Mutating a nanobody against a Hymenobacter PIN-like protein

The target is the DUF5615 family PIN-like protein from Hymenobacter.

Target sequence: MPEFLIDANLPKRLRFWHNESCIFLPDDEWHDSLVWNYAHAHNLTIVTKDGDFEKLALGSGPPVVIILCVGRASRQEMWSILQHWWAAARDASRQPDCRLVRIFPDCIEVVESASLIF

Starting nanobody sequence: QVQLVESGGGLVQAGGSLRLSCAASGSISSNDAMGWYRQAPGKQRELVAAILNAAFIFYADSVKGRFTISRDNAKNTVYLQMNSLKPGDTAVYYCNLIRLEGSDLLSYWGQGTQVTVSS

Predicted starting complex, target first:
């Protein structure tokens, strides 16, 4: 069963994404509301660099979002960052209370649904 | 390859009703997402309603309570019942099917059917 919905603006040719757990949005532009609701309906985690999905994850979820926070990184730089952090981000996204995972070049950051109750 | 053909559009007075149909050329799976989009002149195409799986139906806020989407997989058809129509509902309505083929999501679109709501 697929687990991750990969946005079209991310590199598709990463070996770890071409297992049975990842599905890919087409190069054609999908409206953000379709992507969000499709991921919700199919229990998929959205993987993107689009900040609009970050805001959606913080205000309303599911789905969980994994977002690359890499600024103007080249596609090669994005490949390197993802090769380094994907396994950690994937594992964090599977935790029951996870709402959002941010991937930076040098770390990841996890936001949980219960993080504001302290 | 799936082909989609919309029907049921036309001219209707405000407050009236129309039922759109979209017939698919092949079998529809319960895993296929199907929906209706519309595009008015000079505006972007917008999602109106979609059945995203057996348990999940989406409606745009502008049509909630007035439009009802349904599908009949045995007939390979999705419907949009449009009630209490307003001039602002005037647009070309497109049927859409989203299917997972391998690891790629693909969109299939119909040719569109015109809905015109007169005041």
């Amino acid at each position: 069963m697929p687990e991750f919905l990969i946005d079209a603006n991310l590199p598709k040719r990463l070996r770890f994404w071409h297992n049975e757990s990842c599905i890919f949005l087409p190069d054609d532009e999908w409206h953000d509301s379709l992507v969000w609701n499709y991921a919700h309906a199919h229990n998929l985690t959205i993987v993107t660099k689009d900040g609009d999905f970050e805001k959606l994850a913080l205000g309303s979820g599911p789905p969980v979002v994994i977002i690359l926070c890499v600024g103007r990184a080249s596609r090669q730089e994005m490949w390197s960052i993802l090769q380094h952090w994907w396994a950690a981000a994937r594992d964090a996204s599977r935790q029951p209370d996870c709402r959002l995972v941010r991937i930076f070049p040098d770390c990841i950051e996890v936001v949980e649904s219960a993080s504001l109750i302290f | 390859q799936v082909q989609l053909v919309e029907s049921g559009g036309g001219l209707v007075q405000a407050g009236g009703s129309l039922r759109l149909s979209c017939a698919a050329s092949g079998s529809i799976s319960s895993n296929d997402a199907m929906g209706w989009y519309r595009q008015a002149p000079g505006k972007q195409r917008e999602l109106v309603a979609a059945i995203l799986n057996a348990a999940f139906i989406f409606y745009a806020d502008s049509v909630k309570g007035r439009f009802t989407i349904s599908r009949d997989n045995a007939k390979n058809t999705v419907y949009l019942q449009m009630n209490s129509l307003k001039p602002g509902d005037t647009a070309v309505y497109y049927c859409n099917l989203i299917r997972l083929e391998g690891s790629d999501l693909l969109s299939y679109w119909g040719q569109g059917t015109q809905v015109t709501v007169s005041s």

All structures and effects on binding here are computed predictions, with nothing measured.

1. What does Asn31Ser/Phe56Ser/Leu100Phe/Ser103Met do to the starting nanobody, the first baseline? Predicted affinity falls sharply, and no reliable pose emerges. In the baseline, binder Phe56 rests on target His40 and Ala41, and binder Leu100 on target Ile23. Removing one hydrophobic side chain while enlarging another may spoil both fits, though no single mutation can be blamed.

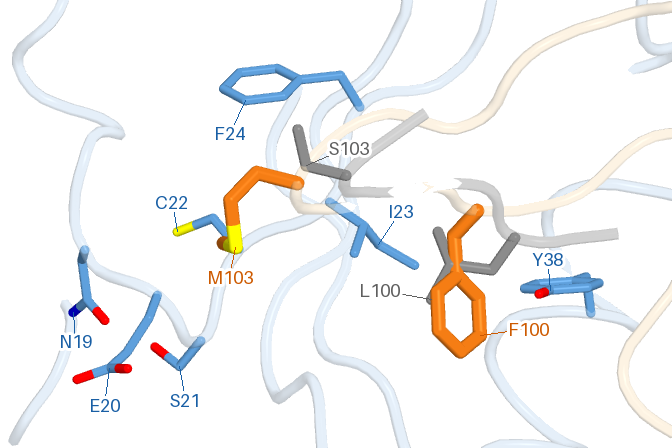
Ser103Met and Leu100Phe are shown near target Ile23 and Phe24, with old side chains gray, new ones orange and target residues blue. In every panel, a dashed line is a polar contact in that particular model; the discussion ignores those that don't recur across predictions.

2. How does Leu100Asp fare alone? It ranks far worse, with no dependable placement on the target. This CDR3 leucine makes a nonpolar contact with target Ile23. Aspartate would have to give up water beside a side chain that cannot compensate its charge, a likely reason for the loss.

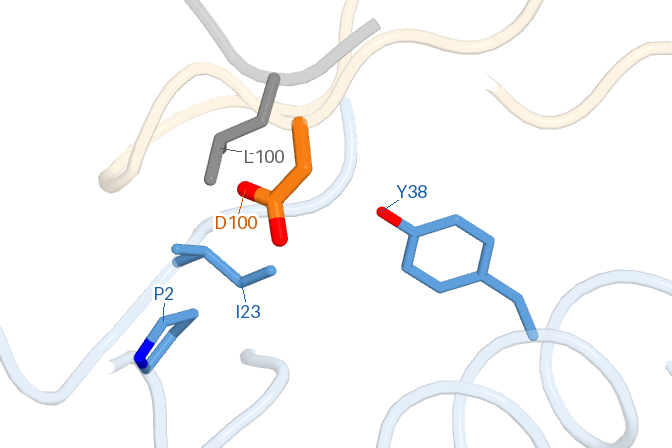
Leu100Asp is overlaid on the baseline pose near target Pro2, Ile23 and Tyr38.

3. What about Phe56Ile/Phe58Tyr/Leu100Phe/Asp104Tyr? The set is predicted to impair binding severely, and its pose is uncertain. It alters the CDR2 rings lying against target Asn37, His40 and Ala41, along with the leucine on target Ile23. Binder Asp104 only grazes the target beforehand. Shape may matter as well as hydrophobicity, but the effects cannot be separated.

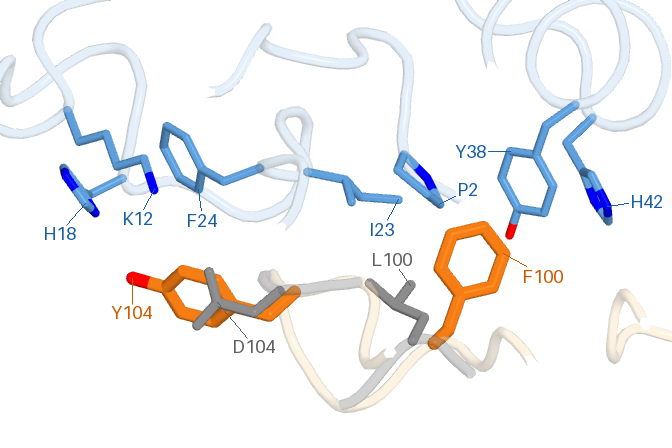
Leu100Phe and Asp104Tyr appear with target Lys12, Ile23 and Phe24.

4. What follows from Phe58Gln/Ser103Glu/Leu105Pro/Ser107Thr? The variant underperforms badly in silico and finds no convincing pose. Binder Leu105 in CDR3 sits against target Ile23, Trp30 and Tyr38, and its backbone hydrogen-bonds to that of target Phe24. Proline lacks an amide hydrogen and constrains the backbone, making it a plausible, unproven cause.

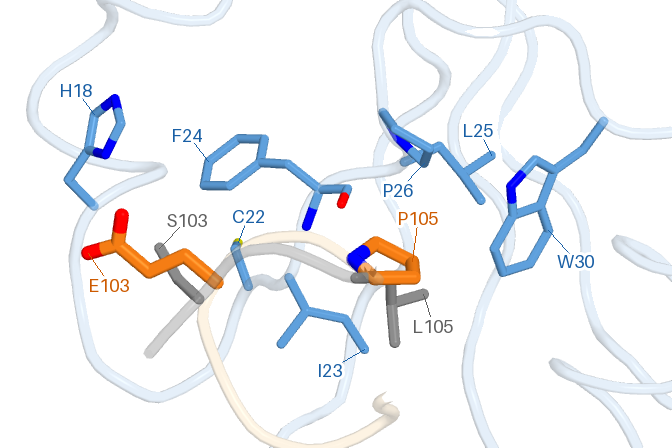
Leu105Pro and Ser103Glu are overlaid on the baseline pose beside target Ile23, Phe24 and Trp30.

5. How does Ala33Ser/Arg99Glu/Ser103Asn/Leu106Val compare? Predicted affinity rises greatly, and this becomes the baseline. Binder Asn103 keeps the backbone pairing with target Phe24, while binder positions 99 and 106 make no lasting contact before or after. In CDR1, position 33 leaves target Tyr38, which binder Asp32 now meets. As the pose shifts, binder Leu47 reaches target His31 and binder Ala50 reaches target Leu34, while CDR2 loses its hydrogen bonds to target Ala41 and His42. The contacts do not reveal which mutation brings the gain.

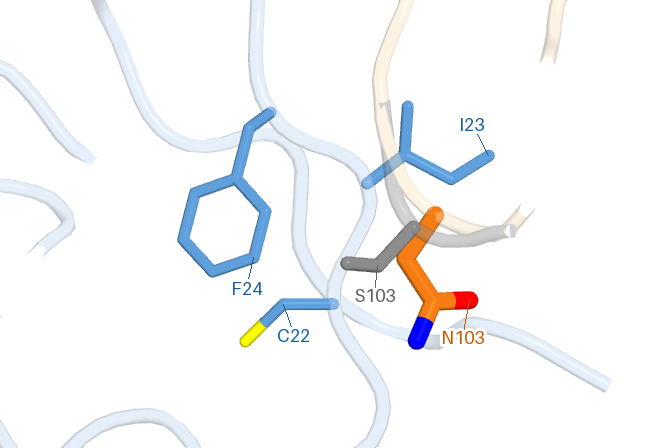
Ser103Asn is shown with target Cys22, Ile23 and Phe24.

6. What happens with Asp32Ser? It ranks far below the new baseline. The aspartate lies against target Tyr38, whereas serine holds no stable contact. The binder shifts, taking its Ala50 and Leu52 off target Leu34, so the aspartate may help support this arrangement of CDR2.

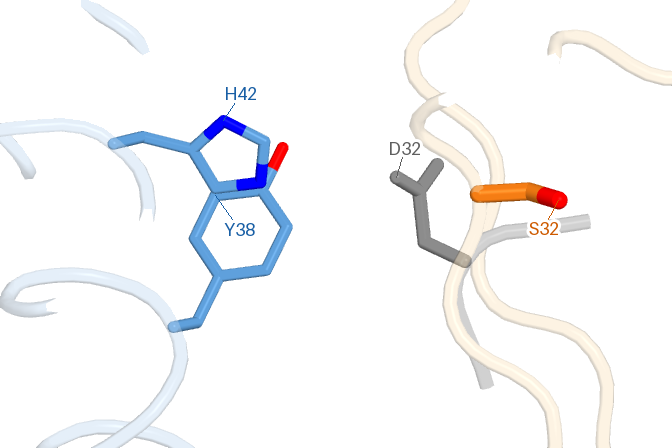
Asp32Ser is shown with target Tyr38 and His42.

7. Where does Leu52Gly/Phe56Tyr/Ile98Val/Leu105Pro lead? Predicted affinity falls steeply, leaving no trustworthy pose. Binder Leu52, Ile98 and Leu105 all touch target Trp30 in the baseline, and both leucines also meet target Tyr38. Smaller side chains probably strip nonpolar cover from these rings, and proline may again disturb the backbone pairing.

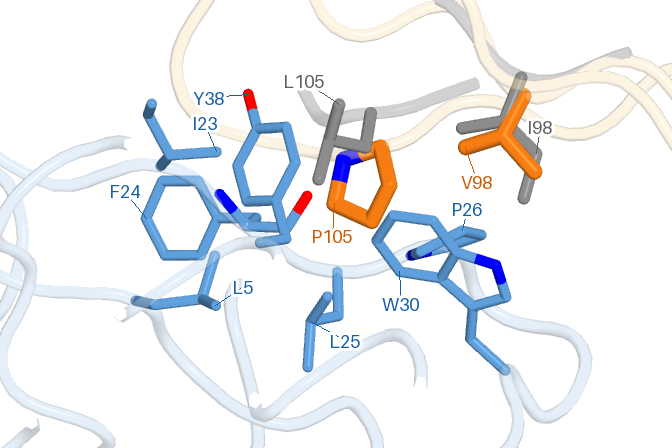
Leu105Pro and Ile98Val are overlaid on the baseline pose near target Phe24, Trp30 and Tyr38.

8. What is the effect of Asn53Phe/Phe56Gln/Ile98Ser/Asn103Ser? It is predicted to impair binding greatly. Binder position 56 loses its packing against target Leu34 and Asn37, and binder Ser98 only brushes target Trp30. The shifted pose also pulls binder Leu52 off target Trp30, Leu34 and Tyr38. Binder Ser103 still pairs with target Phe24, which apparently cannot make up for the lost packing.

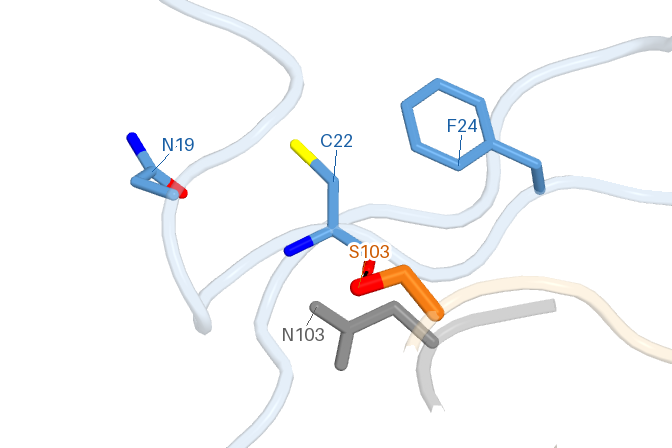
Asn103Ser appears beside target Asn19, Cys22 and Phe24.

9. How does Leu52Ser/Phe58Val/Asn103Ser/Ser107Asp perform? It ranks far worse and adopts a different pose. Binder Leu52 nestles among target Trp30, Leu34, Asn37 and Tyr38, and binder Phe58 meets target His31 and Ser33, but their smaller replacements hardly reach the surface. Binder position 107 trades a hydrogen bond to target Asp28 for contact with target Trp30. Lost CDR2 packing plausibly contributes.

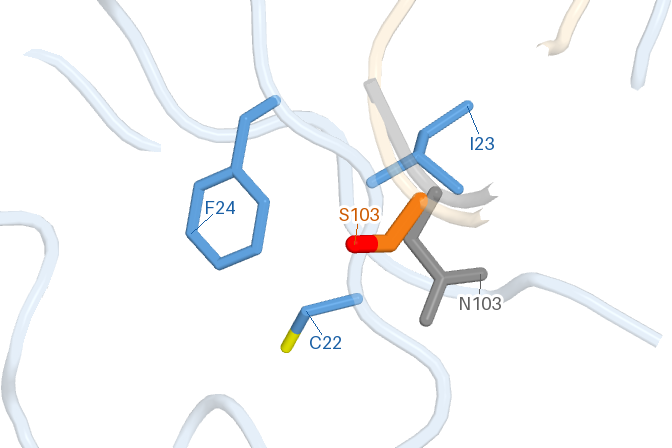
Asn103Ser is drawn with target Cys22, Ile23 and Phe24.

10. And Leu52Phe by itself? It underperforms by a wide margin in silico. The ring keeps contact with target Leu34, Asn37 and Tyr38 but exchanges target Trp30 for Ala41. The pose moves, and binder Ala50 and Phe56 leave target Leu34. Leucine's compact, branched shape seems to suit this spot better than a broad ring.

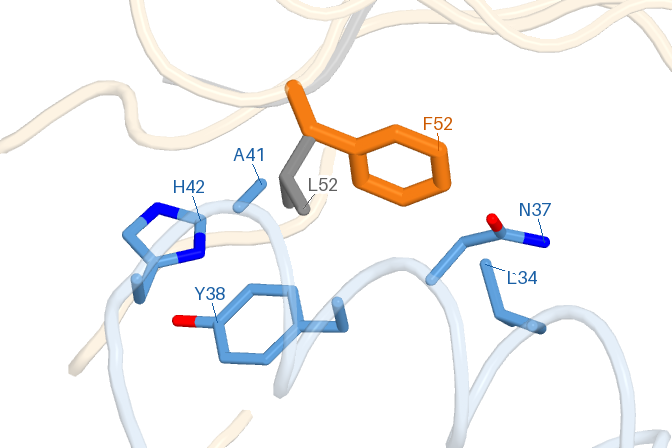
Leu52Phe is shown near target Leu34, Asn37 and Tyr38, with the old binder overlaid on the new pose.

11. What does Ala50Thr do? Predicted affinity drops heavily, and the binder cannot be placed with confidence. This CDR2 alanine lies against target Leu34. There may be too little room for a branched side chain, or no partner for threonine's hydroxyl.

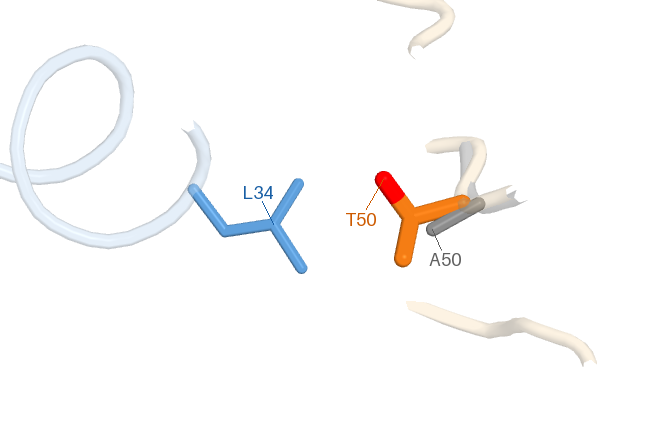
Ala50Thr is overlaid on the baseline pose beside target Leu34.

12. How does Ile98Met turn out? It ranks about level with the baseline and is not kept. Methionine preserves this CDR3 position's contact with target Trp30 and adds target Pro26, while binder Ser107 loses its hydrogen bond to target Asp28. The site appears to accept another nonpolar side chain of similar size.

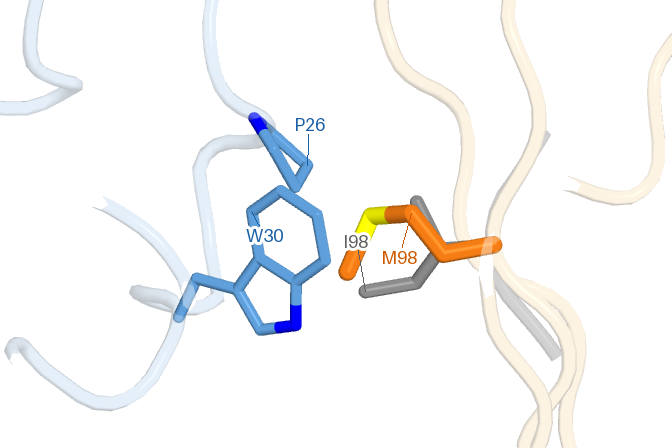
Ile98Met is shown with target Pro26 and Trp30.

13. What comes of Leu105Tyr? It is predicted to impair binding severely, with no credible pose. The leucine fits among target Ile23, Leu25, Pro26, Trp30 and Tyr38 while pairing with the backbone of target Phe24. A larger, rigid ring with a polar tip probably cannot occupy that hydrophobic space and preserve the pairing.

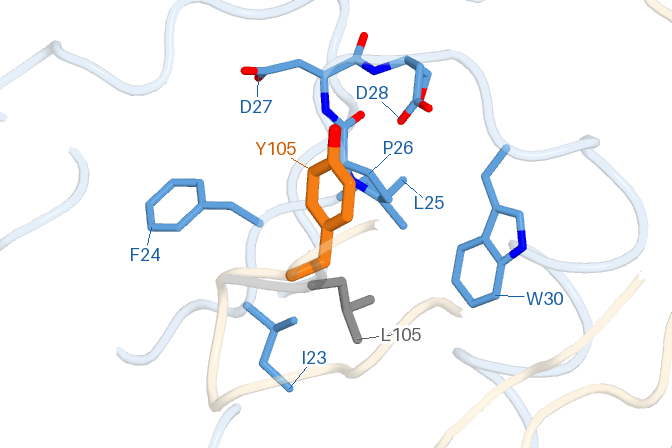
Leu105Tyr is overlaid on the baseline pose near target Ile23, Phe24, Pro26 and Trp30.

14. What about Leu100Ala/Asn103Ile/Leu105Tyr/Ser107Ala? It ranks far worse, and its placement is unresolved. The set trims the side chain on target Ile23 and removes the hydroxyl available to target Asp28. Since Leu105Tyr alone produces a large loss, little can be concluded about its companions, except that they do not rescue it.

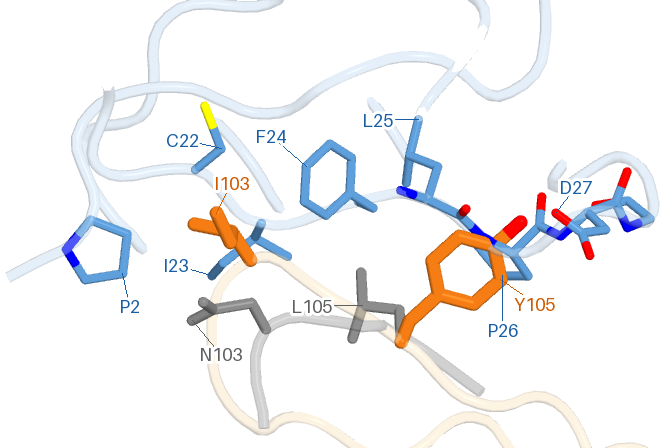
Leu105Tyr and Asn103Ile are overlaid on the baseline pose along target Ile23, Phe24 and Leu25.

15. How does Phe56His fare? Predicted affinity falls, so the baseline stands. Phenylalanine lies against target Leu34 and Asn37, while histidine meets target Ala41 in a shifted pose. Binder Asp32 leaves target Tyr38, and binder Leu52 leaves target Trp30 and Leu34. The more polar ring may be a poorer partner for target Leu34 in this arrangement.

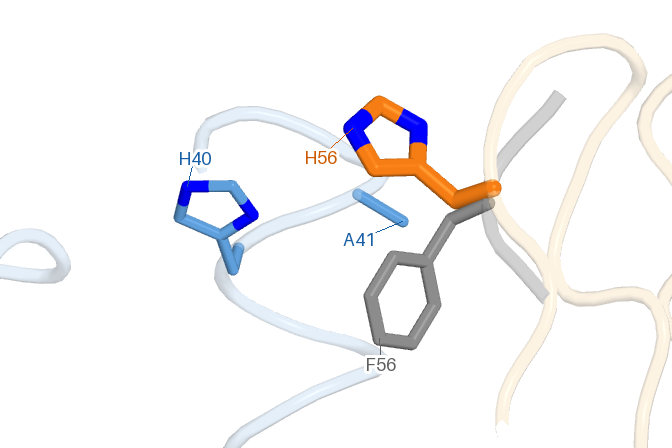
Phe56His is shown near target His40 and Ala41, with the old binder overlaid on the new pose.

16. What does Ser33Asp do in the binder's CDR1? It is predicted to improve binding and becomes the baseline. Serine only skims target Trp30, whereas aspartate lies against target Tyr38 and His42 and hydrogen-bonds to that histidine. The pose shifts, restoring the bond from binder Asn53 to the backbone of target Ala41, while the contacts that binder Asp32, Leu47 and Ala50 gain in round 5 disappear. A carboxylate is a good acceptor for histidine and may anchor this edge of the interface.

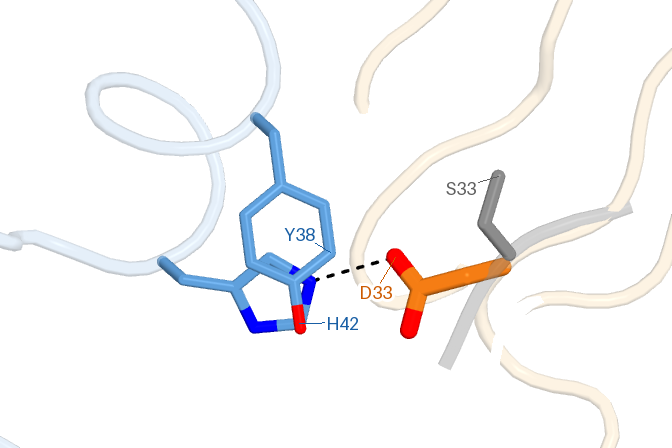
Ser33Asp is shown near target Tyr38 and His42, with the old binder overlaid on the new pose.

17. How does Phe56His fare on this baseline? Predicted affinity is essentially unchanged, and phenylalanine stays. That ring now rests on target Asn37, His40 and Ala41. Histidine retains the latter two contacts and hydrogen-bonds to target Asn37. These more polar surroundings may explain the difference from round 15.

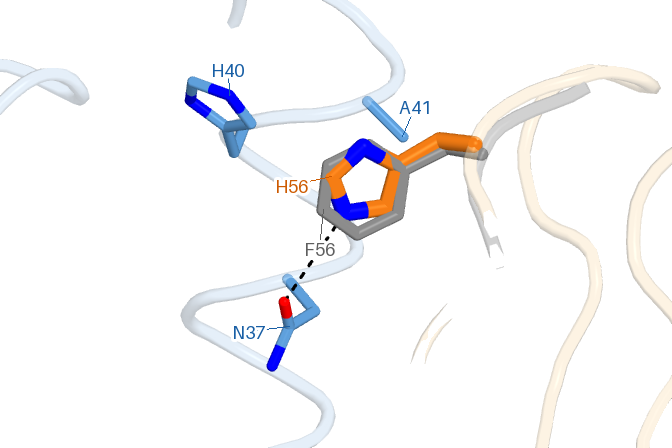
Phe56His appears with target Asn37, His40 and Ala41.

18. What is the effect of Phe58Leu? The variant ties roughly with the baseline in silico and is not carried forward. Its contact moves from target Ser33 to target Asn37. Binder Asp33 loses packing against target Tyr38 and His42, as does binder Leu47 against target Leu34. The contacts do not explain why these losses cost so little.

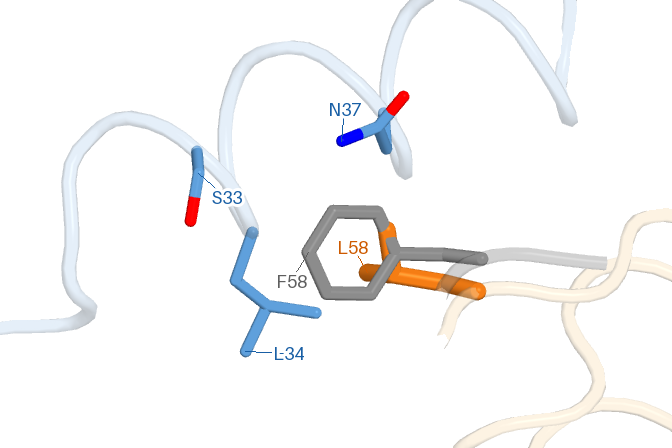
Phe58Leu is shown with target Ser33, Leu34 and Asn37.

The best design overall comes from round 16. It carries Ala33Asp/Arg99Glu/Ser103Asn/Leu106Val relative to the start, ranks far better than the start, and has a confidently predicted interface.

Final sequence: QVQLVESGGGLVQAGGSLRLSCAASGSISSNDDMGWYRQAPGKQRELVAAILNAAFIFYADSVKGRFTISRDNAKNTVYLQMNSLKPGDTAVYYCNLIELEGNDLVSYWGQGTQVTVSS

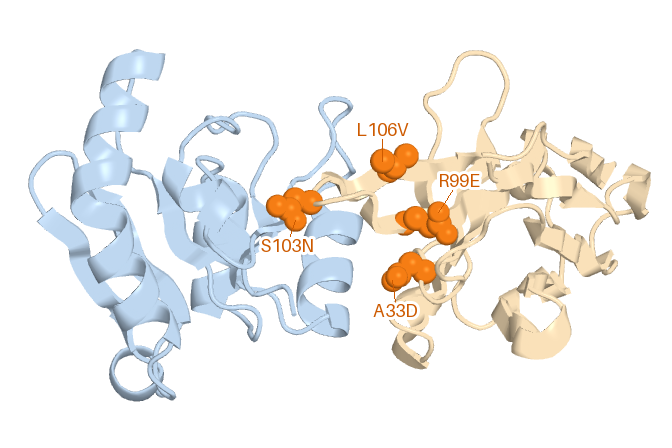
The whole final complex is shown with the target pale blue, the binder pale orange and side chains that differ from the start as orange spheres.

What does this target want from a binder? The predictions favor aliphatic side chains in CDR3: Leu100 on target Ile23, Leu105 among target Ile23, Trp30 and Tyr38, and isoleucine or methionine at binder position 98 on target Trp30. Binder positions 103 and 105 pair with target Phe24 through their backbones, and both serine and asparagine support this at 103.

Along the target helix from Ser33 to His42, the predictions favor binder Leu52 for nonpolar packing, with binder Asp33 and Asn53 hydrogen-bonding to target His42 and Ala41, respectively. Once binder Asp33 is present, its position 56 accepts phenylalanine or histidine, and its position 58 phenylalanine or leucine.

On the baselines tested, the predictions disfavor aspartate at binder position 100, phenylalanine at 52, tyrosine at 105, threonine at 50 and serine at 32. Proline at 105 and very small residues at 52 also look best avoided, although they appear only alongside other mutations.